# Mutating a minibinder against a DUF2190 family protein

The target is a DUF2190 family protein from Alphaproteobacteria.

Target sequence: MARNIVHMPGDVITVTAPADRTAGQGVLVGTLFGVAMHDATNGSPLDILVNGVVDIAKAAGVAVTAGARVFWVPASNAVNTTATSQMNAGVAIQAAAPGDATVRIKLGAVTPSGT

Starting binder: SEYIRLFREFMELFLEEIESEEQRRNMRRFAEDNLSSEKGHIKIRVMVAEARKGEVSEPYIAWVGKKYGISPKIMRLMFRRMREFILRKEAESQ

The two are predicted to dock like this:
């Protein structure tokens, strides 16, 4: 038995909420990105989904192609496609039009942050 | 949420600034469509947050303008007024 396993199956982990969050919002802890499973206040325990497919808020006017990397923008609580954003949130599995509220993404696609 | 309430309050004031009856009607329809649905509320929260930062998406202005018949000039004015309104409300609440 592997004695170094901390959590199984590893799709949901507990972090300290870095800000007030509501269920479904993105959560960025350093380079770790996930989606809040429930509401939490800043500094409290928060379960985040780090694998799987989610619909997440998308920046206004941004068109997304299937397979595009998306990046979390904390100030807007949304993802965009600009690599100068801080953190990779995942990869779009479907296109999204400029006026769409959300984009469907696969979580867990960790890549170096853009500059 | 607070941003949904602030958007509603802002829009009531901003609609009165629009002189063209056609443009005012179109802007009202835009506001009502977004206030009436879950997806619309997501759009409002993102839009208000972006307006507060002073970051206005020209592609979004073009998309909304085409869909609702709202001139880019009025859309840009809306975002500038929205930013001013949000910042004023935040200052008053603190």
């Amino acid at each position: 038995m592997a004695r170094n396993i901390v959590h199984m199956p590893g799709d949901v982990i507990t972090v300290t909420a870095p800000a007030d969050r509501t269920a479904g919002q993105g959560v960025l802890v350093g380079t770790l990105f996930g989606v809040a499973m429930h509401d939490a206040t800043n500094g409290s325990p928060l379960d985040i989904l780090v694998n799987g497919v989610v619909d997440i808020a998308k920046a206004a006017g941004v068109a997304v192609t299937a397979g595009a990397r998306v990046f979390w923008v904390p100030a807007s609580n949304a993802v965009n496609t600009t690599a100068t954003s801080q953190m990779n949130a995942g990869v779009a599995i479907q296109a999204a039009a400029p006026g769409d509220a959300t984009v469907r993404i696969k979580l867990g696609a960790v890549t170096p942050s853009g500059t | 949420s607070e941003y949904i309430r602030l958007f509603r309050e802002f829009m009531e004031l901003f609609l009165e600034e629009i002189e063209s009856e056609e443009q005012r009607r179109n802007m009202r329809r835009f506001a009502e469509d977004n206030l009436s649905s879950e997806k619309g509320h997501i759009k409002i929260r993102v839009m208000v947050a972006e307006a507060r930062k002073g970051e206005v998406s020209e592609p979004y202005i073009a998309w909304v303008g085409k869909k609702y018949g709202i001139s880019p000039k009025i859309m840009r004015l809306m975002f500038r007024r929205m930013r001013e309104f949000i910042l004023r409300k935040e200052a008053e609440s603190q």

All structures here are predicted, and every verdict on binding is computed from them rather than measured.

## Lysine 39 to arginine, lysine 43 to tyrosine, glutamate 50 to aspartate, tyrosine 60 to lysine

Problem: The starting binder is our template. Its Lys39 and Lys43 flank target Ala101, hydrogen-bonding to Thr102 and the Gly99 backbone respectively. Its Glu50 bonds to the target's Ala60 backbone, and its Tyr60 covers target Ala60 and Gly61. Is predicted binding worse or better with these mutations?

Solution: Much worse, with no reliable complex modelled. Aspartate may fall short of the backbone, and lysine lacks a flat ring, but four mutations share the blame.

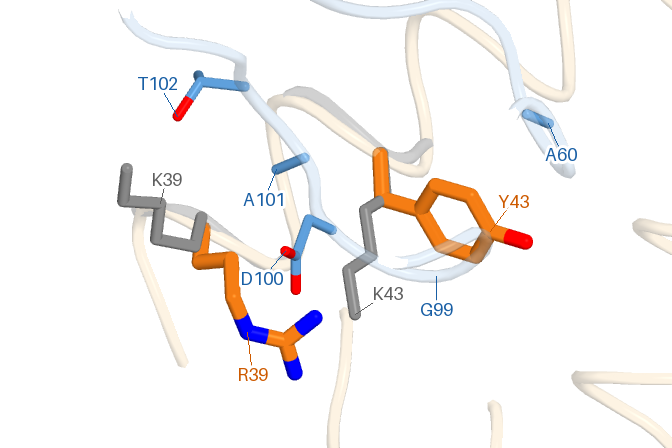
Binder Arg39 and Tyr43 overlaid on the template pose near target Gly99, Ala101 and Thr102, with old side chains gray, new ones orange and target residues blue. Dashes in these pictures mark polar contacts in a single prediction; the text follows the consensus of the predictions, so the two can differ.

## Lysine 39 to arginine, valine 46 to proline, glutamate 50 to glutamine

Problem: Between Lys39 and Glu50 on the binder's third helix, Val46 rests against target Ala59 and Ala78. Is predicted binding preserved in this variant?

Solution: No, it drops sharply, and the placement becomes uncertain. Proline, which disrupts helical hydrogen bonding, is a plausible culprit.

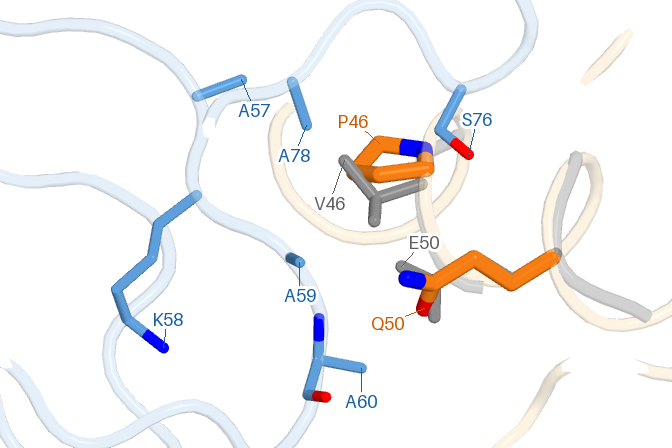
Binder Pro46 and Gln50 overlaid near target Ala59, Ala60 and Ala78.

## Asparagine 34 to arginine, lysine 43 to glycine, tyrosine 60 to phenylalanine

Problem: Binder Asn34, in helix 2, has no lasting target contact. Lys43 bonds to target Gly99, and Tyr60 covers target Ala60 and Gly61. Do these mutations reduce predicted binding?

Solution: No, they increase it, and this variant becomes the template. Arg34 takes over bonding to the Gly99 backbone, Gly43 only grazes target Ala101, and Phe60 lies on target Ala60 and Gly99. Binder Ile42 loses Ala101, while Lys39 leaves Ala101 and Thr102 for a salt bridge with target Asp55, near the like-charged Arg104. Arginine's reach may help, though no mutation is isolated.

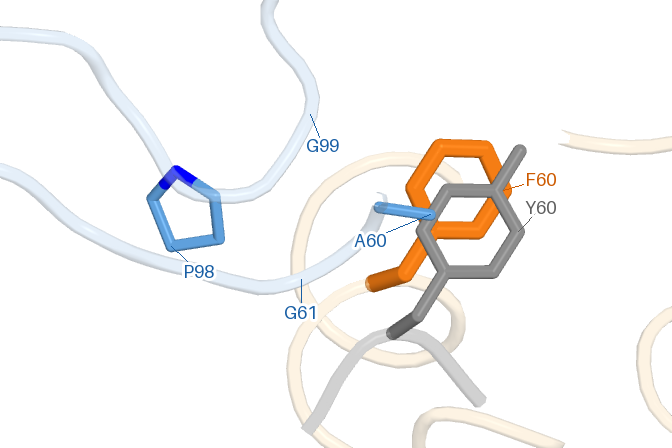
Tyrosine 60 to phenylalanine beside target Ala60, Gly61 and Gly99.

## Isoleucine 42 to valine, glutamate 50 to tyrosine

Problem: Binder Ile42 sits against Ala57 and Thr102 on the target's strands, and Glu50 bonds to target Ala60. Is predicted binding worse or better?

Solution: Far worse, without a dependable docking. Valine removes just one carbon, so the likelier cause is tyrosine displacing a hydrogen-bonding carboxylate.

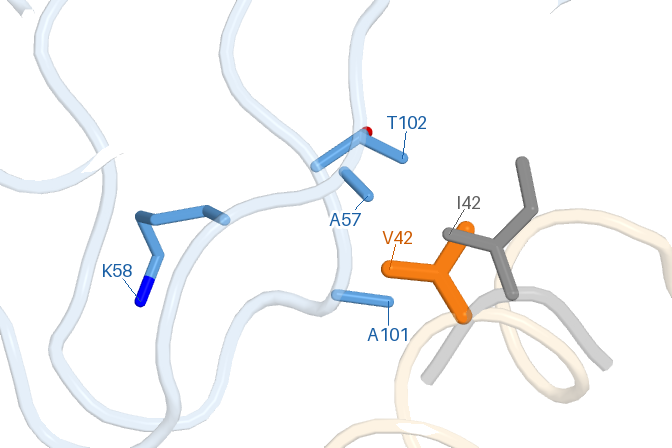
Binder Val42 overlaid near target Ala57 and Thr102.

## Arginine 34 to lysine, isoleucine 42 to arginine, lysine 53 to glutamine, proline 59 to arginine

Problem: Binder Arg34 bonds to target Gly99, Ile42 meets Ala57 and Thr102, Lys53 brushes Ala75 and Ser76, and Pro59 touches Gly61. Is predicted binding preserved?

Solution: No, it is greatly reduced, and no clear arrangement emerges. Two long, charged arginines may fit poorly where compact nonpolar residues sat.

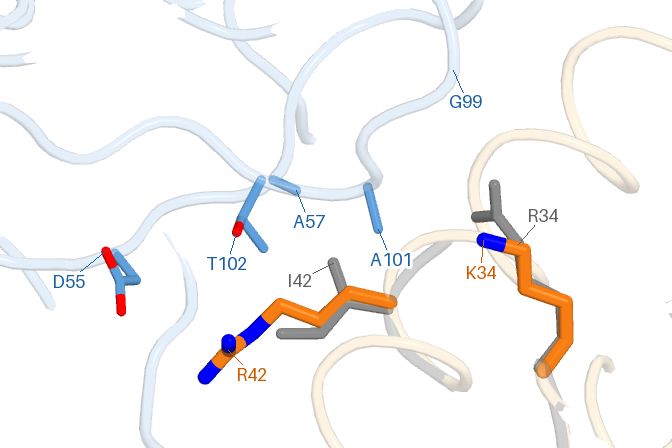
Binder Arg42 and Lys34 overlaid near target Ala57, Gly99 and Thr102.

## Isoleucine 4 to valine, lysine 53 to glutamine

Problem: Binder Ile4, in helix 1, makes no regular target contact, and Lys53 skims the target's helical Ala75 and Ser76. Do these mutations reduce predicted binding?

Solution: No, they increase it, giving a new template. Gln53 settles against Ala75 and binder Ala49 against Ser76, while Lys39 loses its packing on target Asp55. Neutral glutamine may suit this uncharged patch, though Val4, still out of contact, could contribute indirectly.

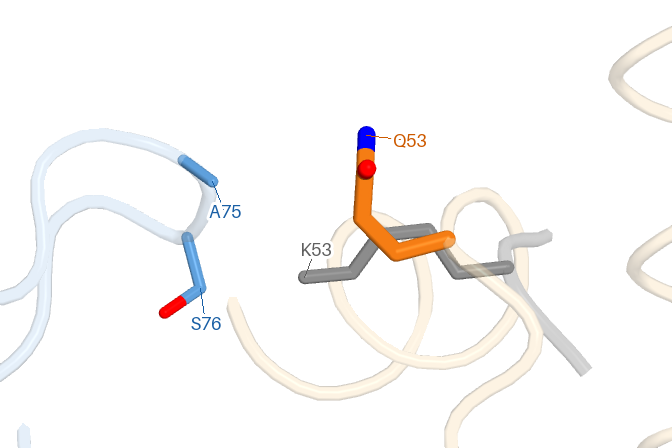
Lysine 53 to glutamine beside target Ala75 and Ser76.

## Isoleucine 42 to lysine, proline 59 to aspartate, phenylalanine 60 to leucine

Problem: Binder Ile42 contacts target Ala57 and Thr102. In helix 4, Pro59 touches target Gly61, and Phe60 now spans Ala60, Gly61 and Gly99. Is predicted binding worse or better?

Solution: Much worse, with the binder's position unresolved. Charges at nonpolar contacts and the missing ring could each hurt.

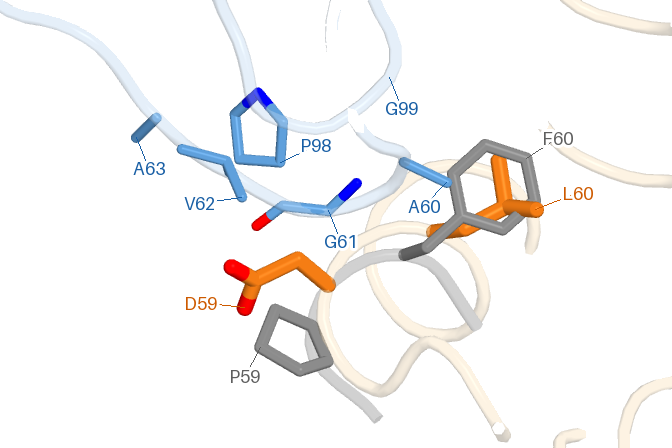
Binder Leu60 and Asp59 overlaid near target Ala60, Gly61 and Gly99.

## Glutamate 38 to arginine, isoleucine 42 to valine

Problem: Binder Glu38 has no stable target partner, while Ile42, one turn along, meets Ala57 and Thr102. Is predicted binding preserved?

Solution: Yes, essentially preserved, and the template stays. Arg38 finds no partner either, and Val42 keeps both contacts, probably because it shares isoleucine's branching at the beta carbon. This strengthens the earlier suspicion of Tyr50.

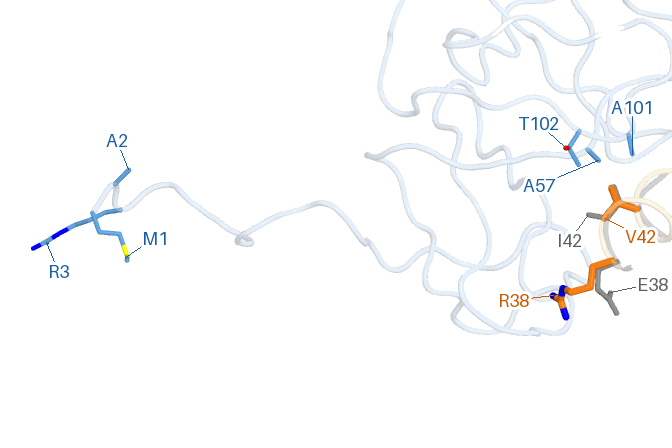
Binder Val42 and Arg38 with target Arg3, Ala57 and Thr102.

## Glycine 43 to serine, glutamate 50 to isoleucine

Problem: Binder Gly43 scarcely reaches target Ala101, and Glu50 bonds to the Ala60 backbone. Do these mutations reduce predicted binding?

Solution: Yes, severely, leaving no convincing complex. Isoleucine's side chain cannot hydrogen-bond, a likely cost, although Ser43 may also matter.

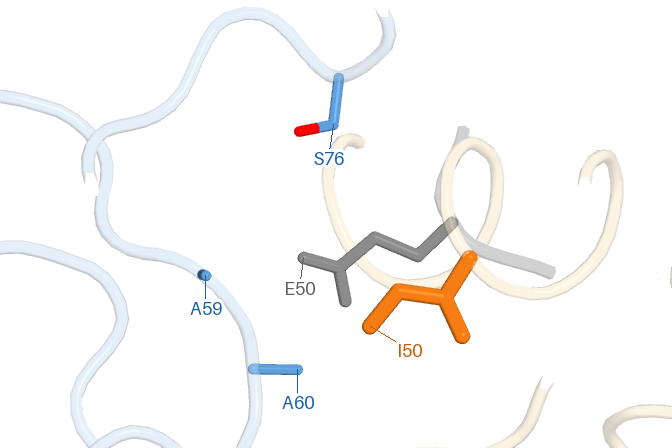
Binder Ile50 overlaid near target Ala59, Ala60 and Ser76.

## Serine 57 to leucine, phenylalanine 60 to isoleucine, tryptophan 63 to serine

Problem: From a binder loop, Ser57 bonds to the target's Ala60 backbone. Phe60 and Trp63 together cover target Ala60, Gly61 and Ala97 through Gly99. Is predicted binding worse or better?

Solution: Far worse, and the fit is uncertain. Losing a hydroxyl and two rings probably leaves both target loops poorly held.

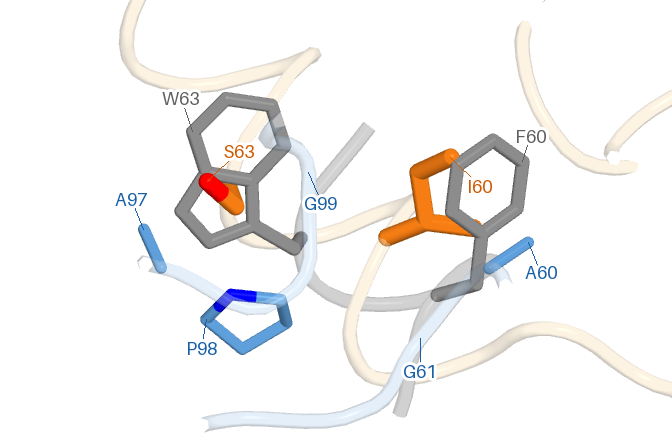
Binder Ile60 and Ser63 with target Ala60, Gly61, Pro98 and Gly99.

## Arginine 34 to asparagine, isoleucine 42 to serine, glutamate 50 to isoleucine, glycine 65 to phenylalanine

Problem: Binder Arg34 and Glu50 bond to target Gly99 and Ala60, Ile42 meets Ala57 and Thr102, and Gly65 has no lasting contact. Is predicted binding preserved?

Solution: No, it falls steeply, with no trustworthy placement. Two backbone bonds and a nonpolar contact are probably sacrificed together.

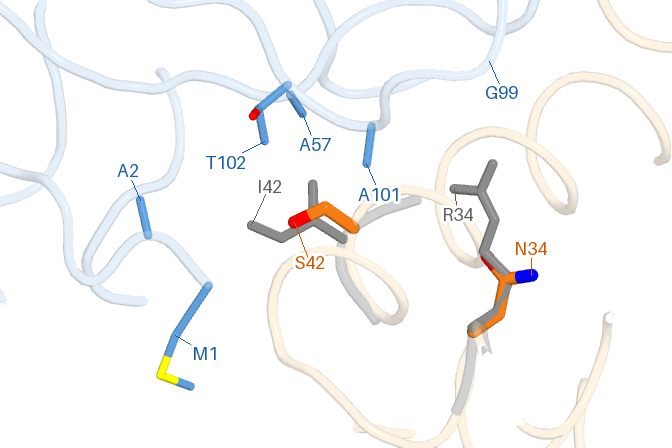
Binder Ser42 and Asn34 overlaid near target Ala57, Gly99 and Thr102.

## Glutamate 38 to arginine, isoleucine 42 to leucine

Problem: Again, binder Glu38 lacks a partner and Ile42 touches target Ala57 and Thr102. Does this pair reduce predicted binding?

Solution: Yes, greatly. Leu42 keeps Thr102 but loses Ala57, even as binder Lys39 gains packing on target Asp55 and Thr102. Arg38, still unpartnered, was tolerated alongside valine, which implicates leucine. Its branch lies one carbon farther out and presumably fits less well.

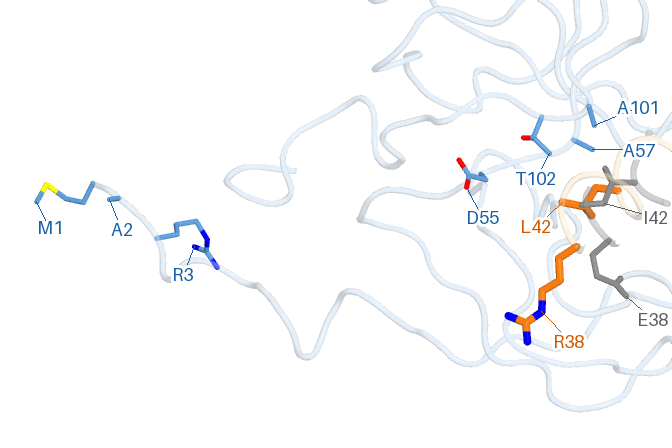
Binder Leu42 and Arg38 with target Asp55, Ala57 and Thr102.

## Glutamate 2 to arginine, glutamate 12 to arginine, glutamate 55 to lysine, isoleucine 70 to valine

Problem: Binder Glu2 and Glu12 lie in helix 1, and Glu55 and Ile70 in loops. None consistently touches the target. Is predicted binding worse or better?

Solution: Better, and this becomes the template. Of the four, only Lys55 reaches the target, lightly brushing Val73 and Ser76. Binder Glu50 gains contact with target Ala59, while Trp63 loses Ala97. These shifts hardly explain the gain; the added positive charge might contribute.

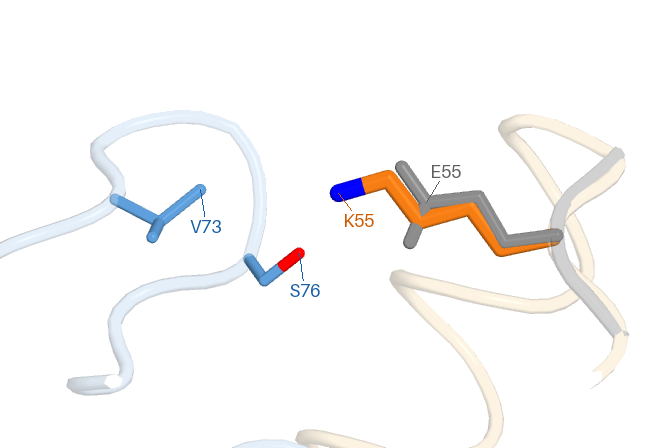
Glutamate 55 to lysine beside target Val73 and Ser76.

## Arginine 34 to threonine, serine 57 to asparagine

Problem: Binder Arg34 and Ser57 bond to the target backbone at Gly99 and Ala60. Is predicted binding preserved?

Solution: No, it is much reduced, with no settled orientation. Both replacements are polar, but threonine may be too short and asparagine too long.

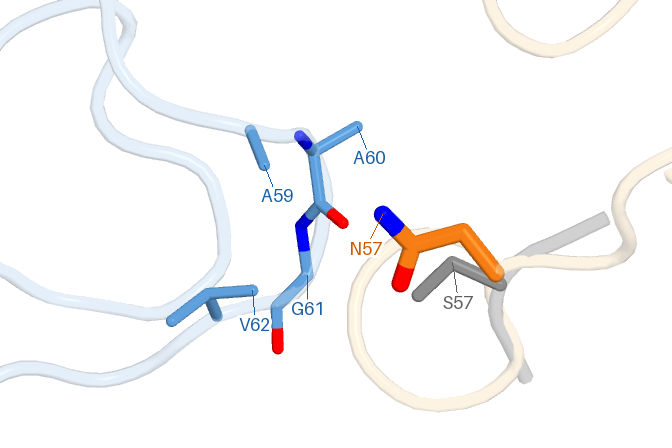
Binder Asn57 overlaid near target Ala60 and Gly61.

## Glutamine 53 to aspartate, serine 57 to threonine, phenylalanine 60 to valine

Problem: Binder Gln53 touches target Ala75, Ser57 bonds to Ala60, and Phe60 spans Ala60, Gly61 and Gly99. Do these mutations reduce predicted binding?

Solution: Yes, heavily, and the docking is unreliable. Valine probably cannot cover what the ring did, though aspartate's charge or threonine's methyl may also interfere.

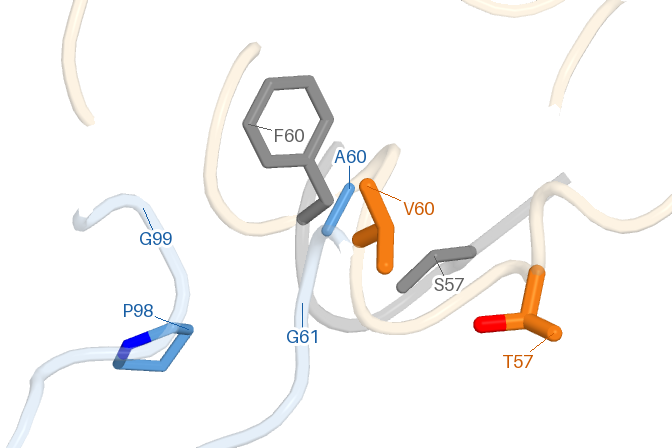
Binder Val60 and Thr57 overlaid near target Ala60, Gly61 and Gly99.

## Valine 46 to leucine, proline 59 to valine, tryptophan 63 to methionine

Problem: Binder Val46 meets target Ala59 and Ala78, Pro59 meets Gly61, and Trp63 meets Pro98 and Gly99. Is predicted binding worse or better?

Solution: Much worse, with no well-defined complex. All three replacements are nonpolar, suggesting that shape matters as well as hydrophobicity.

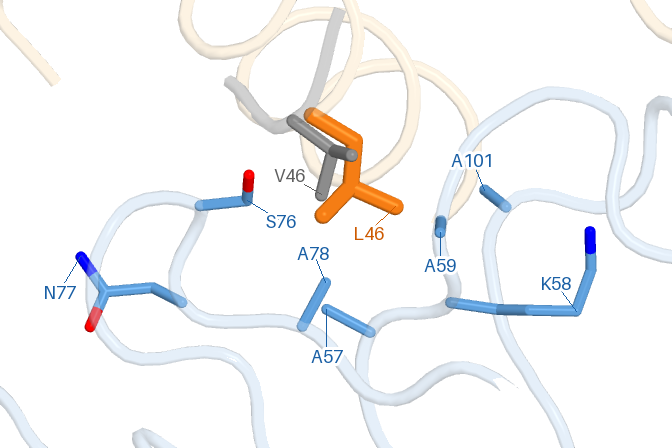
Binder Leu46 overlaid near target Ala59 and Ala78.

## What the target wants

The best design is the template carrying Arg2, Val4, Arg12, Arg34, Gly43, Gln53, Lys55, Phe60 and Val70. Its interface is confidently modelled, and its predicted binding far exceeds the starting binder's.

Final binder: SRYVRLFREFMRLFLEEIESEEQRRNMRRFAEDRLSSEKGHIGIRVMVAEARQGKVSEPFIAWVGKKYGVSPKIMRLMFRRMREFILRKEAESQ

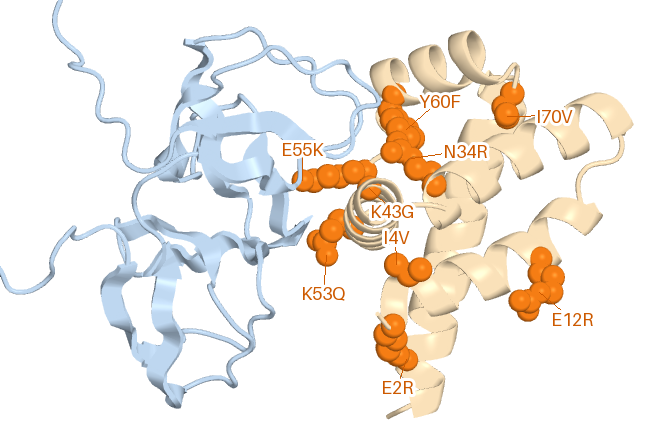
The final complex, target pale blue and binder pale orange, with side chains that differ from the start as orange spheres.

The target offers mostly small side chains and exposed backbone. The predictions favor binder residues that hydrogen-bond to that backbone: Arg34 to Gly99, and Glu50 and Ser57 to Ala60. Binder Lys39 adds a salt bridge to target Asp55.

They also favor compact nonpolar shapes in the binder: isoleucine or valine at 42 against target Ala57 and Thr102, Val46 against Ala59 and Ala78, and Pro59 against Gly61. Binder Phe60 and Trp63 lay aromatic rings over the target's glycine-bearing loops, while Ala49 and neutral Gln53 meet its Ser76 and Ala75.

The clearest thing to avoid is leucine at binder position 42. The predictions also disfavor charges at 42 or 59, proline at 46, losing either ring, and replacing Glu50 or Ser57, although those lessons rest on variants with several mutations at once.